User: A histidine stands in the middle of the site I'm studying on (P)ppGpp synthetase I SpoT/RelA, possibly one domain of it, and a nanobody is meant to grip the surface around it.
Target sequence: MLISKAKQFAQHIHANQQDKAGQPYVNHLAFVAGLLANENDDVIATAWLHDSVEDTEVSLNDISELFGSVIADSVNAITKRQGESYQDYLLRVKSNEIARKVKIADLTHNMDLSRLAKVTEKDLVRQQKYQQAKLFLLT
Starting nanobody, the first template: QVQLVETGGGLVQPGGSLRLSCTASGFTISDKIMTWYRQAPGKQRELVAVIWPEDDDTNYTDSVRGRFTISRDNTKNMVYLQMNSLKPEDTAVYYCNVLGRKSWGQGTQVTVSS

Structure prediction before any mutation:
Amino acid sequence: MLISKAKQFAQHIHANQQDKAGQPYVNHLAFVAGLLANENDDVIATAWLHDSVEDTEVSLNDISELFGSVIADSVNAITKRQGESYQDYLLRVKSNEIARKVKIADLTHNMDLSRLAKVTEKDLVRQQKYQQAKLFLLT
Amino acid sequence: QVQLVETGGGLVQPGGSLRLSCTASGFTISDKIMTWYRQAPGKQRELVAVIWPEDDDTNYTDSVRGRFTISRDNTKNMVYLQMNSLKPEDTAVYYCNVLGRKSWGQGTQVTVSS
């Protein structure tokens, strides 16, 4: 149904994508969706879809046609725009309850430095940025 | 070489029917999300129909729902679009693709005109 289609979609469009650790990117999406397993289906589906527009040629209109306006609006909210400050981005994410929940889970996974073979000073700085973003979204 | 070739377009009167075909080569469509898009002059390319690999479930844009039918034949590696009750606003170049793929074929022109 909705979740199985969102998972299928994400597996398809991210099939050749890897994360920073060299693992299949869909493992990140599965982890984020897993953190949200007790949420409603729109939240879980959005977790699978949240990087589809940012990372691929898929458009928001494609998401809307396939998954409806609630999910498309949530993906839109969580998709960072070119030239947008991180603060403005987080304000937009916080204003959409589904996007907020998904972004908190996304940040939780991205902050996990044990996923990296080698941790640099750049990684530590990014983790602090993500922790502050997560705290902001939790308030 | 990965190719998708669209055929079956043409000139048809309002209310008429056309069947578009899409021949895939260089890959197998059976596990792919296959799509039809269309692009009218001066407009953005828009999604028309989708067929899902797991159960052959389908999705359609509202303007074509009930008039168009997407289908696939995995043994022939082909996708089809049956277009019934055609309207002038259906005039466009129609493209077959794998969802998310960046490359597009030449498409096939459908013109609905009295």
What does the template hold there?

Expert: The histidine is target H12. Binder K32 and I33 (CDR1) and V98 (CDR3) pack against it, and the backbone of L99 (CDR3) hydrogen-bonds to it. On one side, binder W52 (CDR2) covers target K5, Q8 and F9; on the other, binder L47, V50 and N59 rest on target L66. The structures here are modelled, and the binding outcomes are likewise model outputs, with nothing measured in a lab.

User: Take D57A, V98L and G100Y together. D57 in CDR2 forms a salt bridge with target K5, V98 packs on target H12, and G100 in CDR3 just grazes target E57 and V58. Is this design an improvement in predicted binding?

Expert: No, a large predicted regression, so the template stays. The model finds no reliable placement for the new side chains, so their contacts can't be read. Alanine has no charge to pair with target K5, which may contribute, but three mutations came together and none can be blamed alone.

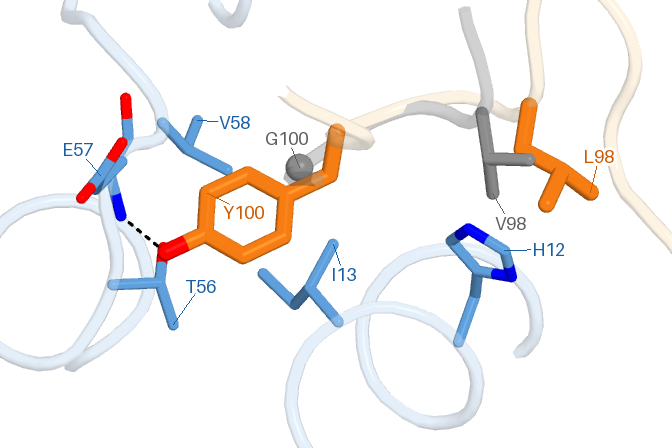
Binder mutations V98L and G100Y near target H12, I13, T56, E57 and V58, with old side chains gray, new ones orange and target residues blue. These views use one predicted model apiece and draw its polar contacts as dashes; the text counts only contacts that most of the models share.

User: Now V98N alone, replacing the valine that packs on target H12. Would it likely compromise the binder's hold?

Expert: Unlikely; the predicted hold stays about the same, and the template is unchanged. N98 hydrogen-bonds to target H12, and binder D55 gains a salt bridge with target K5. Perhaps the polar contact simply replaces the greasy one it costs.

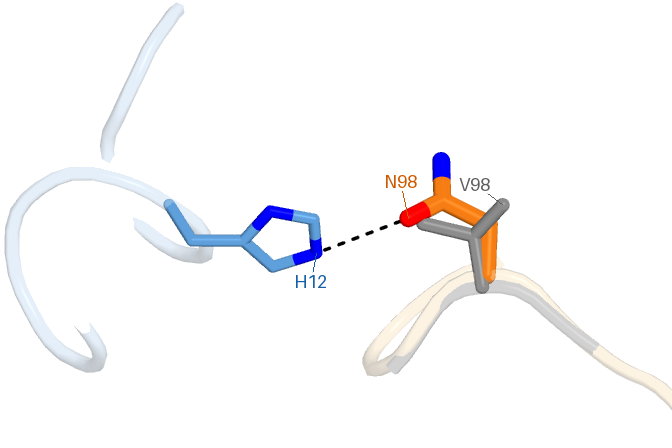
Binder mutation V98N beside target H12.

User: Next, D57E with L99N. D57 pairs with target K5; L99 packs on target F9, and its backbone hydrogen-bonds to target H12. Better, worse or the same as the template?

Expert: Worse, and by a wide margin in the prediction; the template stays. Neither new residue is placed with confidence. Glutamate keeps the negative charge, so lost charge can't be the explanation. Polar asparagine facing greasy target F9 is a plausible culprit, though the two mutations aren't separated.

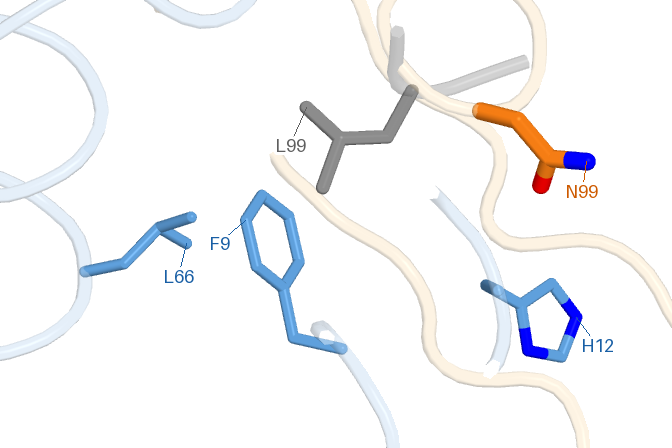
Binder mutation L99N near target F9, H12 and L66.

User: I'm tempted to drop D57W from the panel. It puts tryptophan where D57 holds target K5. Would I miss a better binder?

Expert: No, drop it; predicted binding falls sharply, and the template keeps D57. This mutation stands alone, so the loss belongs to it. The tryptophan has no dependable modelled position, but it is bulky and uncharged, so it can't replace the salt bridge to target K5. That is the likely reason.

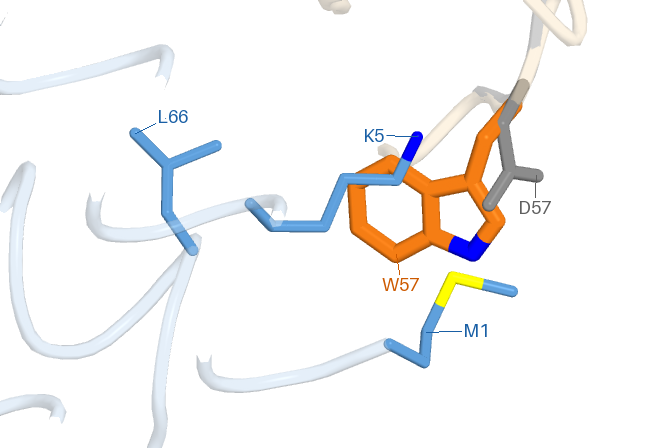
Binder mutation D57W near target M1, K5 and L66.

User: Then N59I, L99M and G100A. N59 in CDR2 packs on target L66, L99 on target F9, and G100 lies close to target E57 and V58. Stronger or weaker?

Expert: Weaker, by a large predicted margin, so none is carried forward. The model can't settle the three new side chains, and nothing in the contacts says which mutation does the damage.

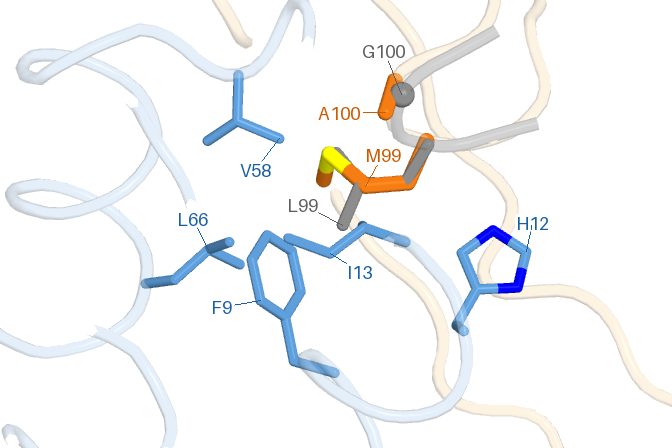
Binder mutations L99M and G100A near target F9, H12, I13, V58 and L66.

User: What about E54Q with N59D? E54 in CDR2 packs on and hydrogen-bonds to target Q8, while N59 packs on target L66. Does this design improve binding?

Expert: No, a plain predicted regression; the template stays. Q54 still packs on target Q8 but loses the hydrogen bond. D59 leaves target L66 for a salt bridge with target K5, and binder K102 gains one with target E57. The new salt bridges evidently don't make up the difference; giving up the contact with greasy L66 may be part of the cost.

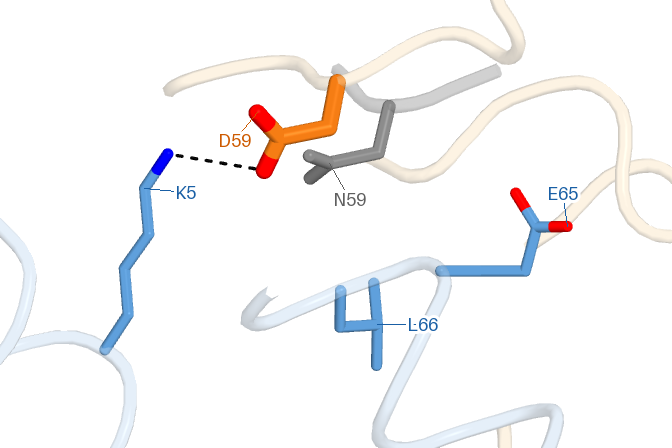
Binder mutation N59D near target K5, E65 and L66.

User: Consider I33Y, V98A and G100S. I33 and V98 both pack on target H12, and G100 sits near target E57 and V58. Would these compromise the hold?

Expert: Yes, severely, by prediction, and the template is unchanged. No trustworthy pose emerges for the new residues. Tyrosine is larger than isoleucine and may crowd the spot by target H12, but the trio can't be untangled.

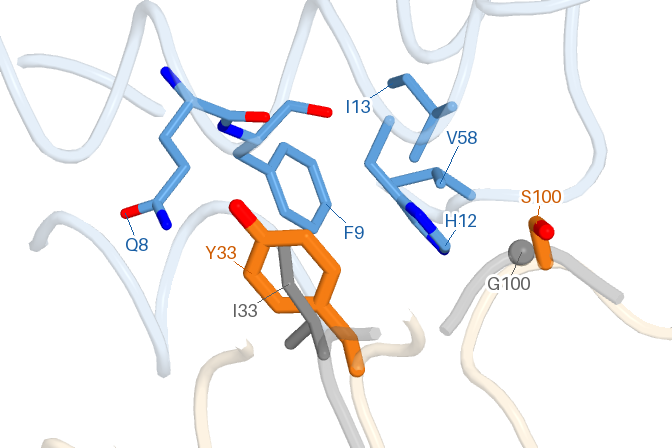
Binder mutations I33Y and G100S near target Q8, F9, H12, I13 and V58.

User: Now P53Q with L99M. P53 in CDR2 only brushes target Q8; L99 packs on target F9, with its backbone bonded to target H12. Better, worse or the same?

Expert: Better, by a plain predicted margin. Both mutations are carried forward, so the template now has Q53 and M99. M99 reaches target F9, H12 and V58 and keeps the backbone bond to H12. Q53 makes only light contact with target Q8 and H12. Binder I33 now also touches target F9, and D55 pairs with target K5. Methionine's long, greasy side chain probably helps, though P53Q came with it.

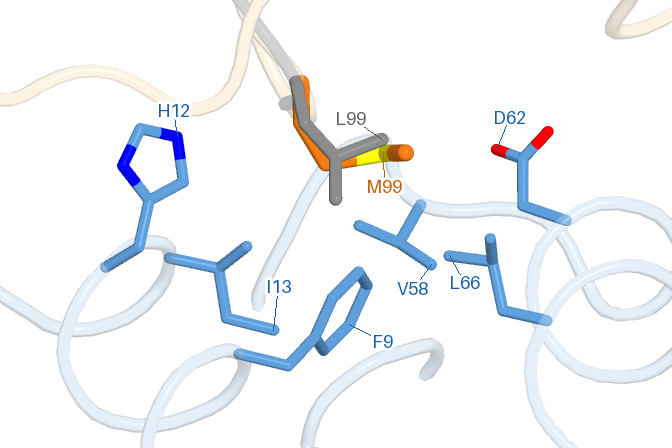
Binder mutation L99M near target F9, H12, I13, V58, D62 and L66.

User: Should V50L be dropped from the panel? V50, in CDR2, packs on target L66.

Expert: Yes, drop it; predicted binding declines, and V50 stays in the template. L50 still packs on target L66, but binder W52 loses its contact there. The larger leucine may push its neighbor aside.

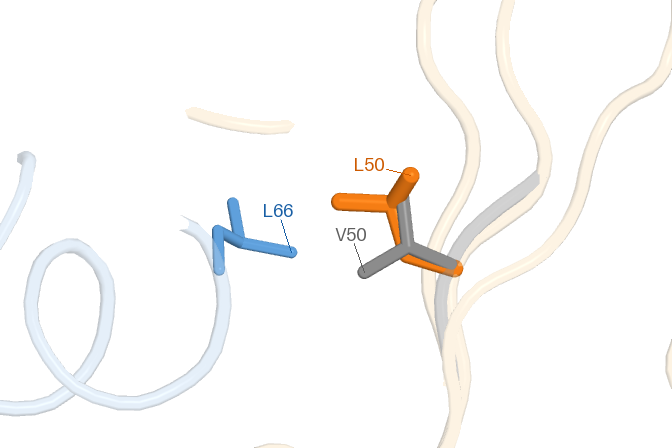
Binder mutation V50L beside target L66.

User: M99I, then. M99 packs on target F9, H12 and V58, and its backbone bonds to target H12. Stronger or weaker?

Expert: Much weaker, in the prediction, so M99 stays. I99 keeps target F9 and H12 but loses V58 and the backbone bond to H12. Binder K32 also lets go of target H12. W52 gains target F67 while losing Q8, and I33 trades target F9 for Q8. Isoleucine is shorter and branched near the backbone, so it probably can't fill methionine's place.

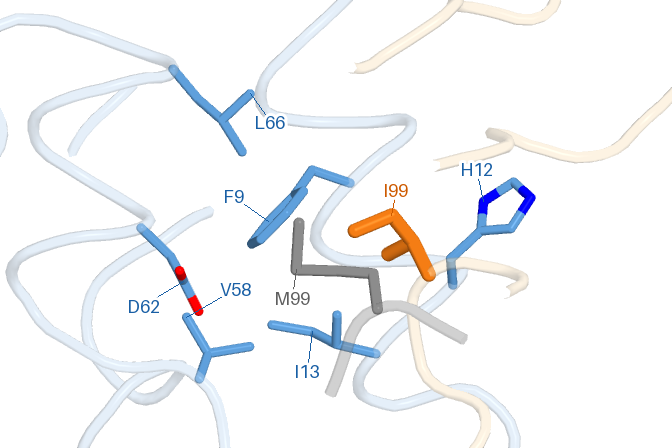
Binder mutation M99I near target F9, H12, I13, V58, D62 and L66.

User: Let's retry V98N on this newer template, where V98 only skims target H12. Is it an improvement?

Expert: Yes, a plain predicted improvement, and N98 joins the template. Its side chain hydrogen-bonds to target H12. Elsewhere, the side chain of Q53 bonds to the backbone of target Q8, and that of R101 to the backbones of target H12 and I13. The valine had little contact to lose here, which may be why the same mutation now pays.

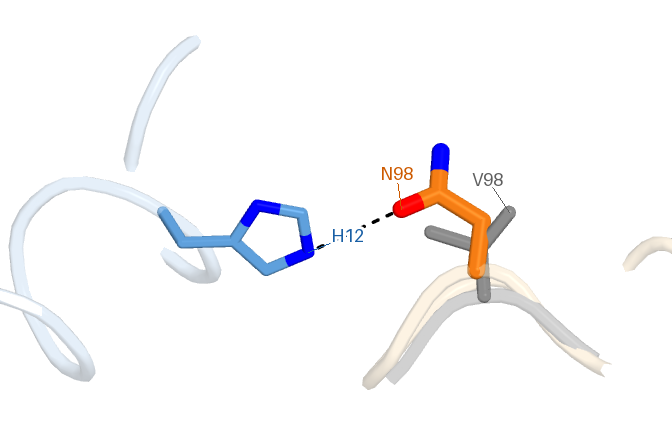
Binder mutation V98N beside target H12, on the newer template.

User: Next come E54H, G100R and R101T. E54 packs on target Q8, G100 lies near target T56, E57 and V58, and R101 bonds to the backbones of target H12 and I13. Would they compromise the hold?

Expert: Yes, the predicted hold weakens, and the template stays. R100 packs on target H12 and I13, but T101 has no steady contact and H54 hardly meets target Q8. N98 swaps its side-chain bond to H12 for a backbone one, and M99 loses its own backbone bond there. Threonine is probably too short to replace R101, though the mutations weren't tested apart.

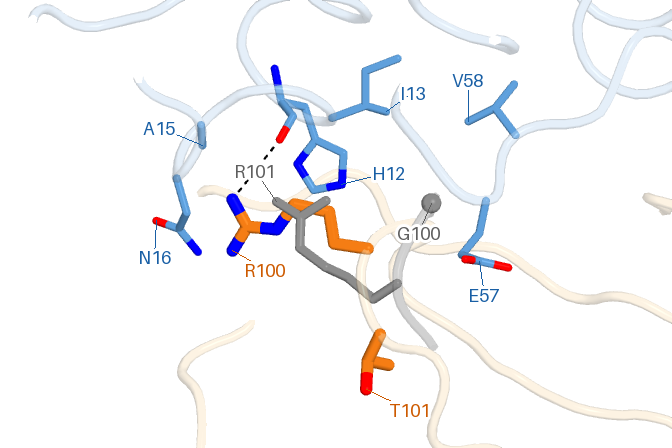
Binder mutations G100R and R101T near target H12, I13, A15, N16, E57 and V58.

User: And I33F with N98K? I33 packs on target F9 and H12, with a backbone bond to H12; N98 hydrogen-bonds to H12. Better, worse or the same?

Expert: Worse, by a large predicted margin; both old residues stay. The new side chains have no firm modelled position, so the contacts don't explain the loss or divide it between the two.

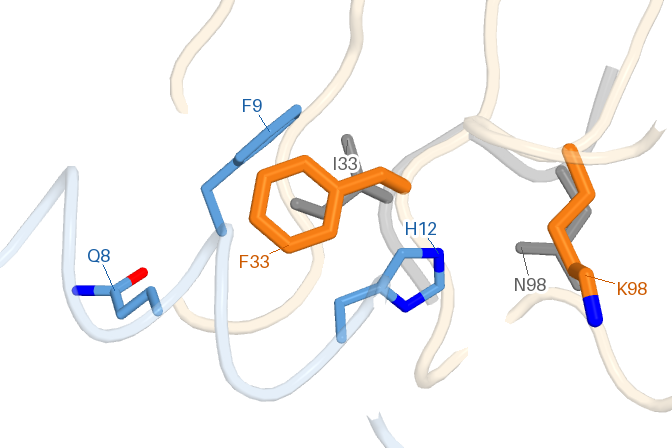
Binder mutations I33F and N98K near target Q8, F9 and H12.

User: I could skip I29V. I29, in CDR1, has no steady target contact. Would I miss a better binder?

Expert: No, it is predicted to bind about the same, and the template keeps I29. V29 doesn't touch the target steadily either; the only change is that binder M99 loses contact with target D62. A small greasy swap away from the interface would be expected to matter little.

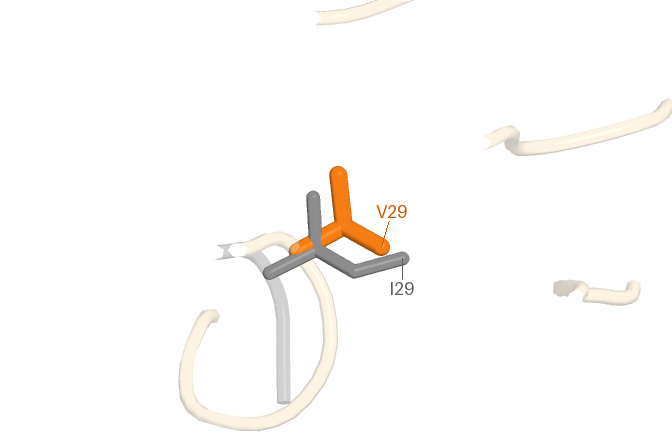
Binder mutation I29V, with no target residue close enough to be drawn.

User: Now I33R, Q53L and N59V. I33 packs on target F9 and H12, Q53 bonds to the backbone of target Q8, and N59 packs on target L66. Stronger or weaker?

Expert: Far weaker, by prediction, so the template holds. None of the three new residues is confidently placed. Charged arginine suits greasy target F9 poorly, and leucine can't make Q53's side-chain hydrogen bond; either may contribute.

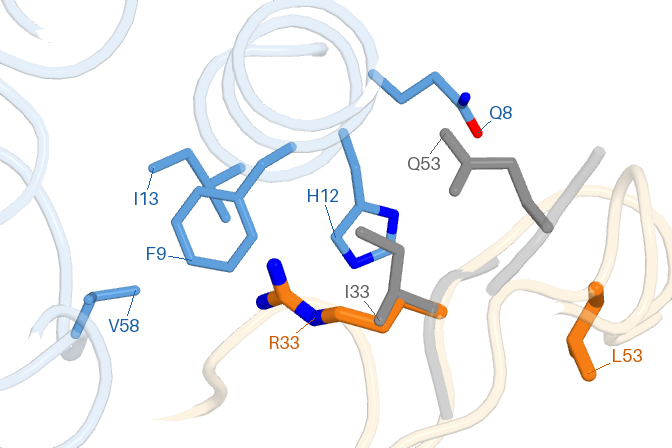
Binder mutations I33R and Q53L, laid onto the earlier design's pose, near target Q8, F9, H12, I13 and V58.

User: Then D31Q, E54Q and N59Y. D31 in CDR1 barely meets target H12, E54 packs on target Q8, and N59 on target L66. Is this an improvement?

Expert: Yes, a plain predicted improvement, and all three are carried forward. Y59 packs on target E65 and L66, and its side chain hydrogen-bonds to E65 and to E65's backbone. Q31 still only grazes target H12, and Q54 has no steady contact. Y59's large aromatic ring and polar hydroxyl likely account for much of the gain, but the three weren't tested singly.

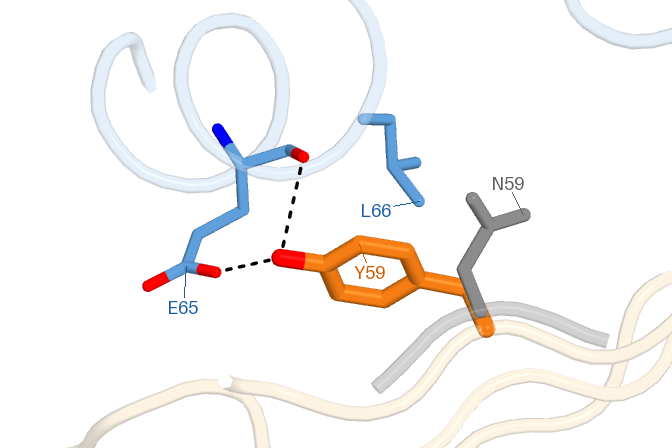
Binder mutation N59Y near target E65 and L66.

User: So which design is the overall best?

Expert: This last one, predicted to bind far better than the start. It carries D31Q, P53Q, E54Q, N59Y, V98N and L99M.
Final sequence: QVQLVETGGGLVQPGGSLRLSCTASGFTISQKIMTWYRQAPGKQRELVAVIWQQDDDTYYTDSVRGRFTISRDNTKNMVYLQMNSLKPEDTAVYYCNNMGRKSWGQGTQVTVSS

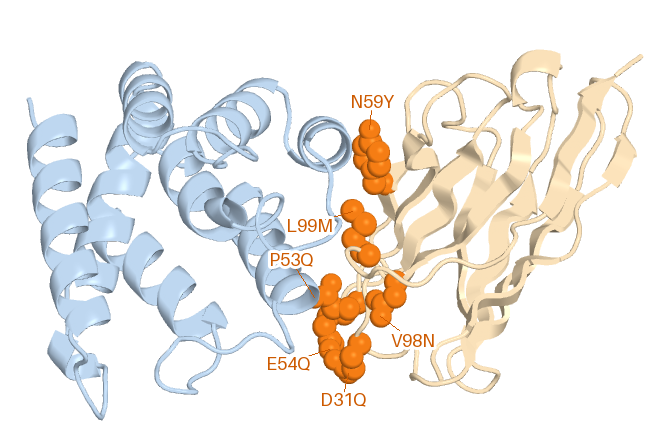
The whole final complex, target pale blue and binder pale orange, with the side chains that differ from the start as orange spheres.

User: What does this target want from a binder?

Expert: The predictions favor a negative charge at binder 57 for target K5. Aspartate is the safe choice: tryptophan alone fails badly, alanine fails in company, and glutamate was tried only alongside L99N. At 99, they favor a long, flexible, greasy side chain against target F9. Methionine sits in the best design, although it also appeared in a losing trio, while isoleucine alone is much worse.

At 98, asparagine suits target H12, neutral on the first template and helpful on the later one. At 59, tyrosine looks best for target E65 and L66, while isoleucine, valine and aspartate all came in losing combinations. Keep valine at 50, where leucine alone costs binding.

Other advice is less certain, because the mutations came in groups. Keep I33: tyrosine, phenylalanine and arginine all came in losing sets. Keep G100 and R101 too, since every set that changed them lost. Q53 can bond to the backbone of target Q8, and leucine there came with a loss. Position 54 seems tolerant of glutamine, which appears in both a losing and a winning set. Above all, avoid giving up the salt bridge to K5 or the snug greasy contact with F9.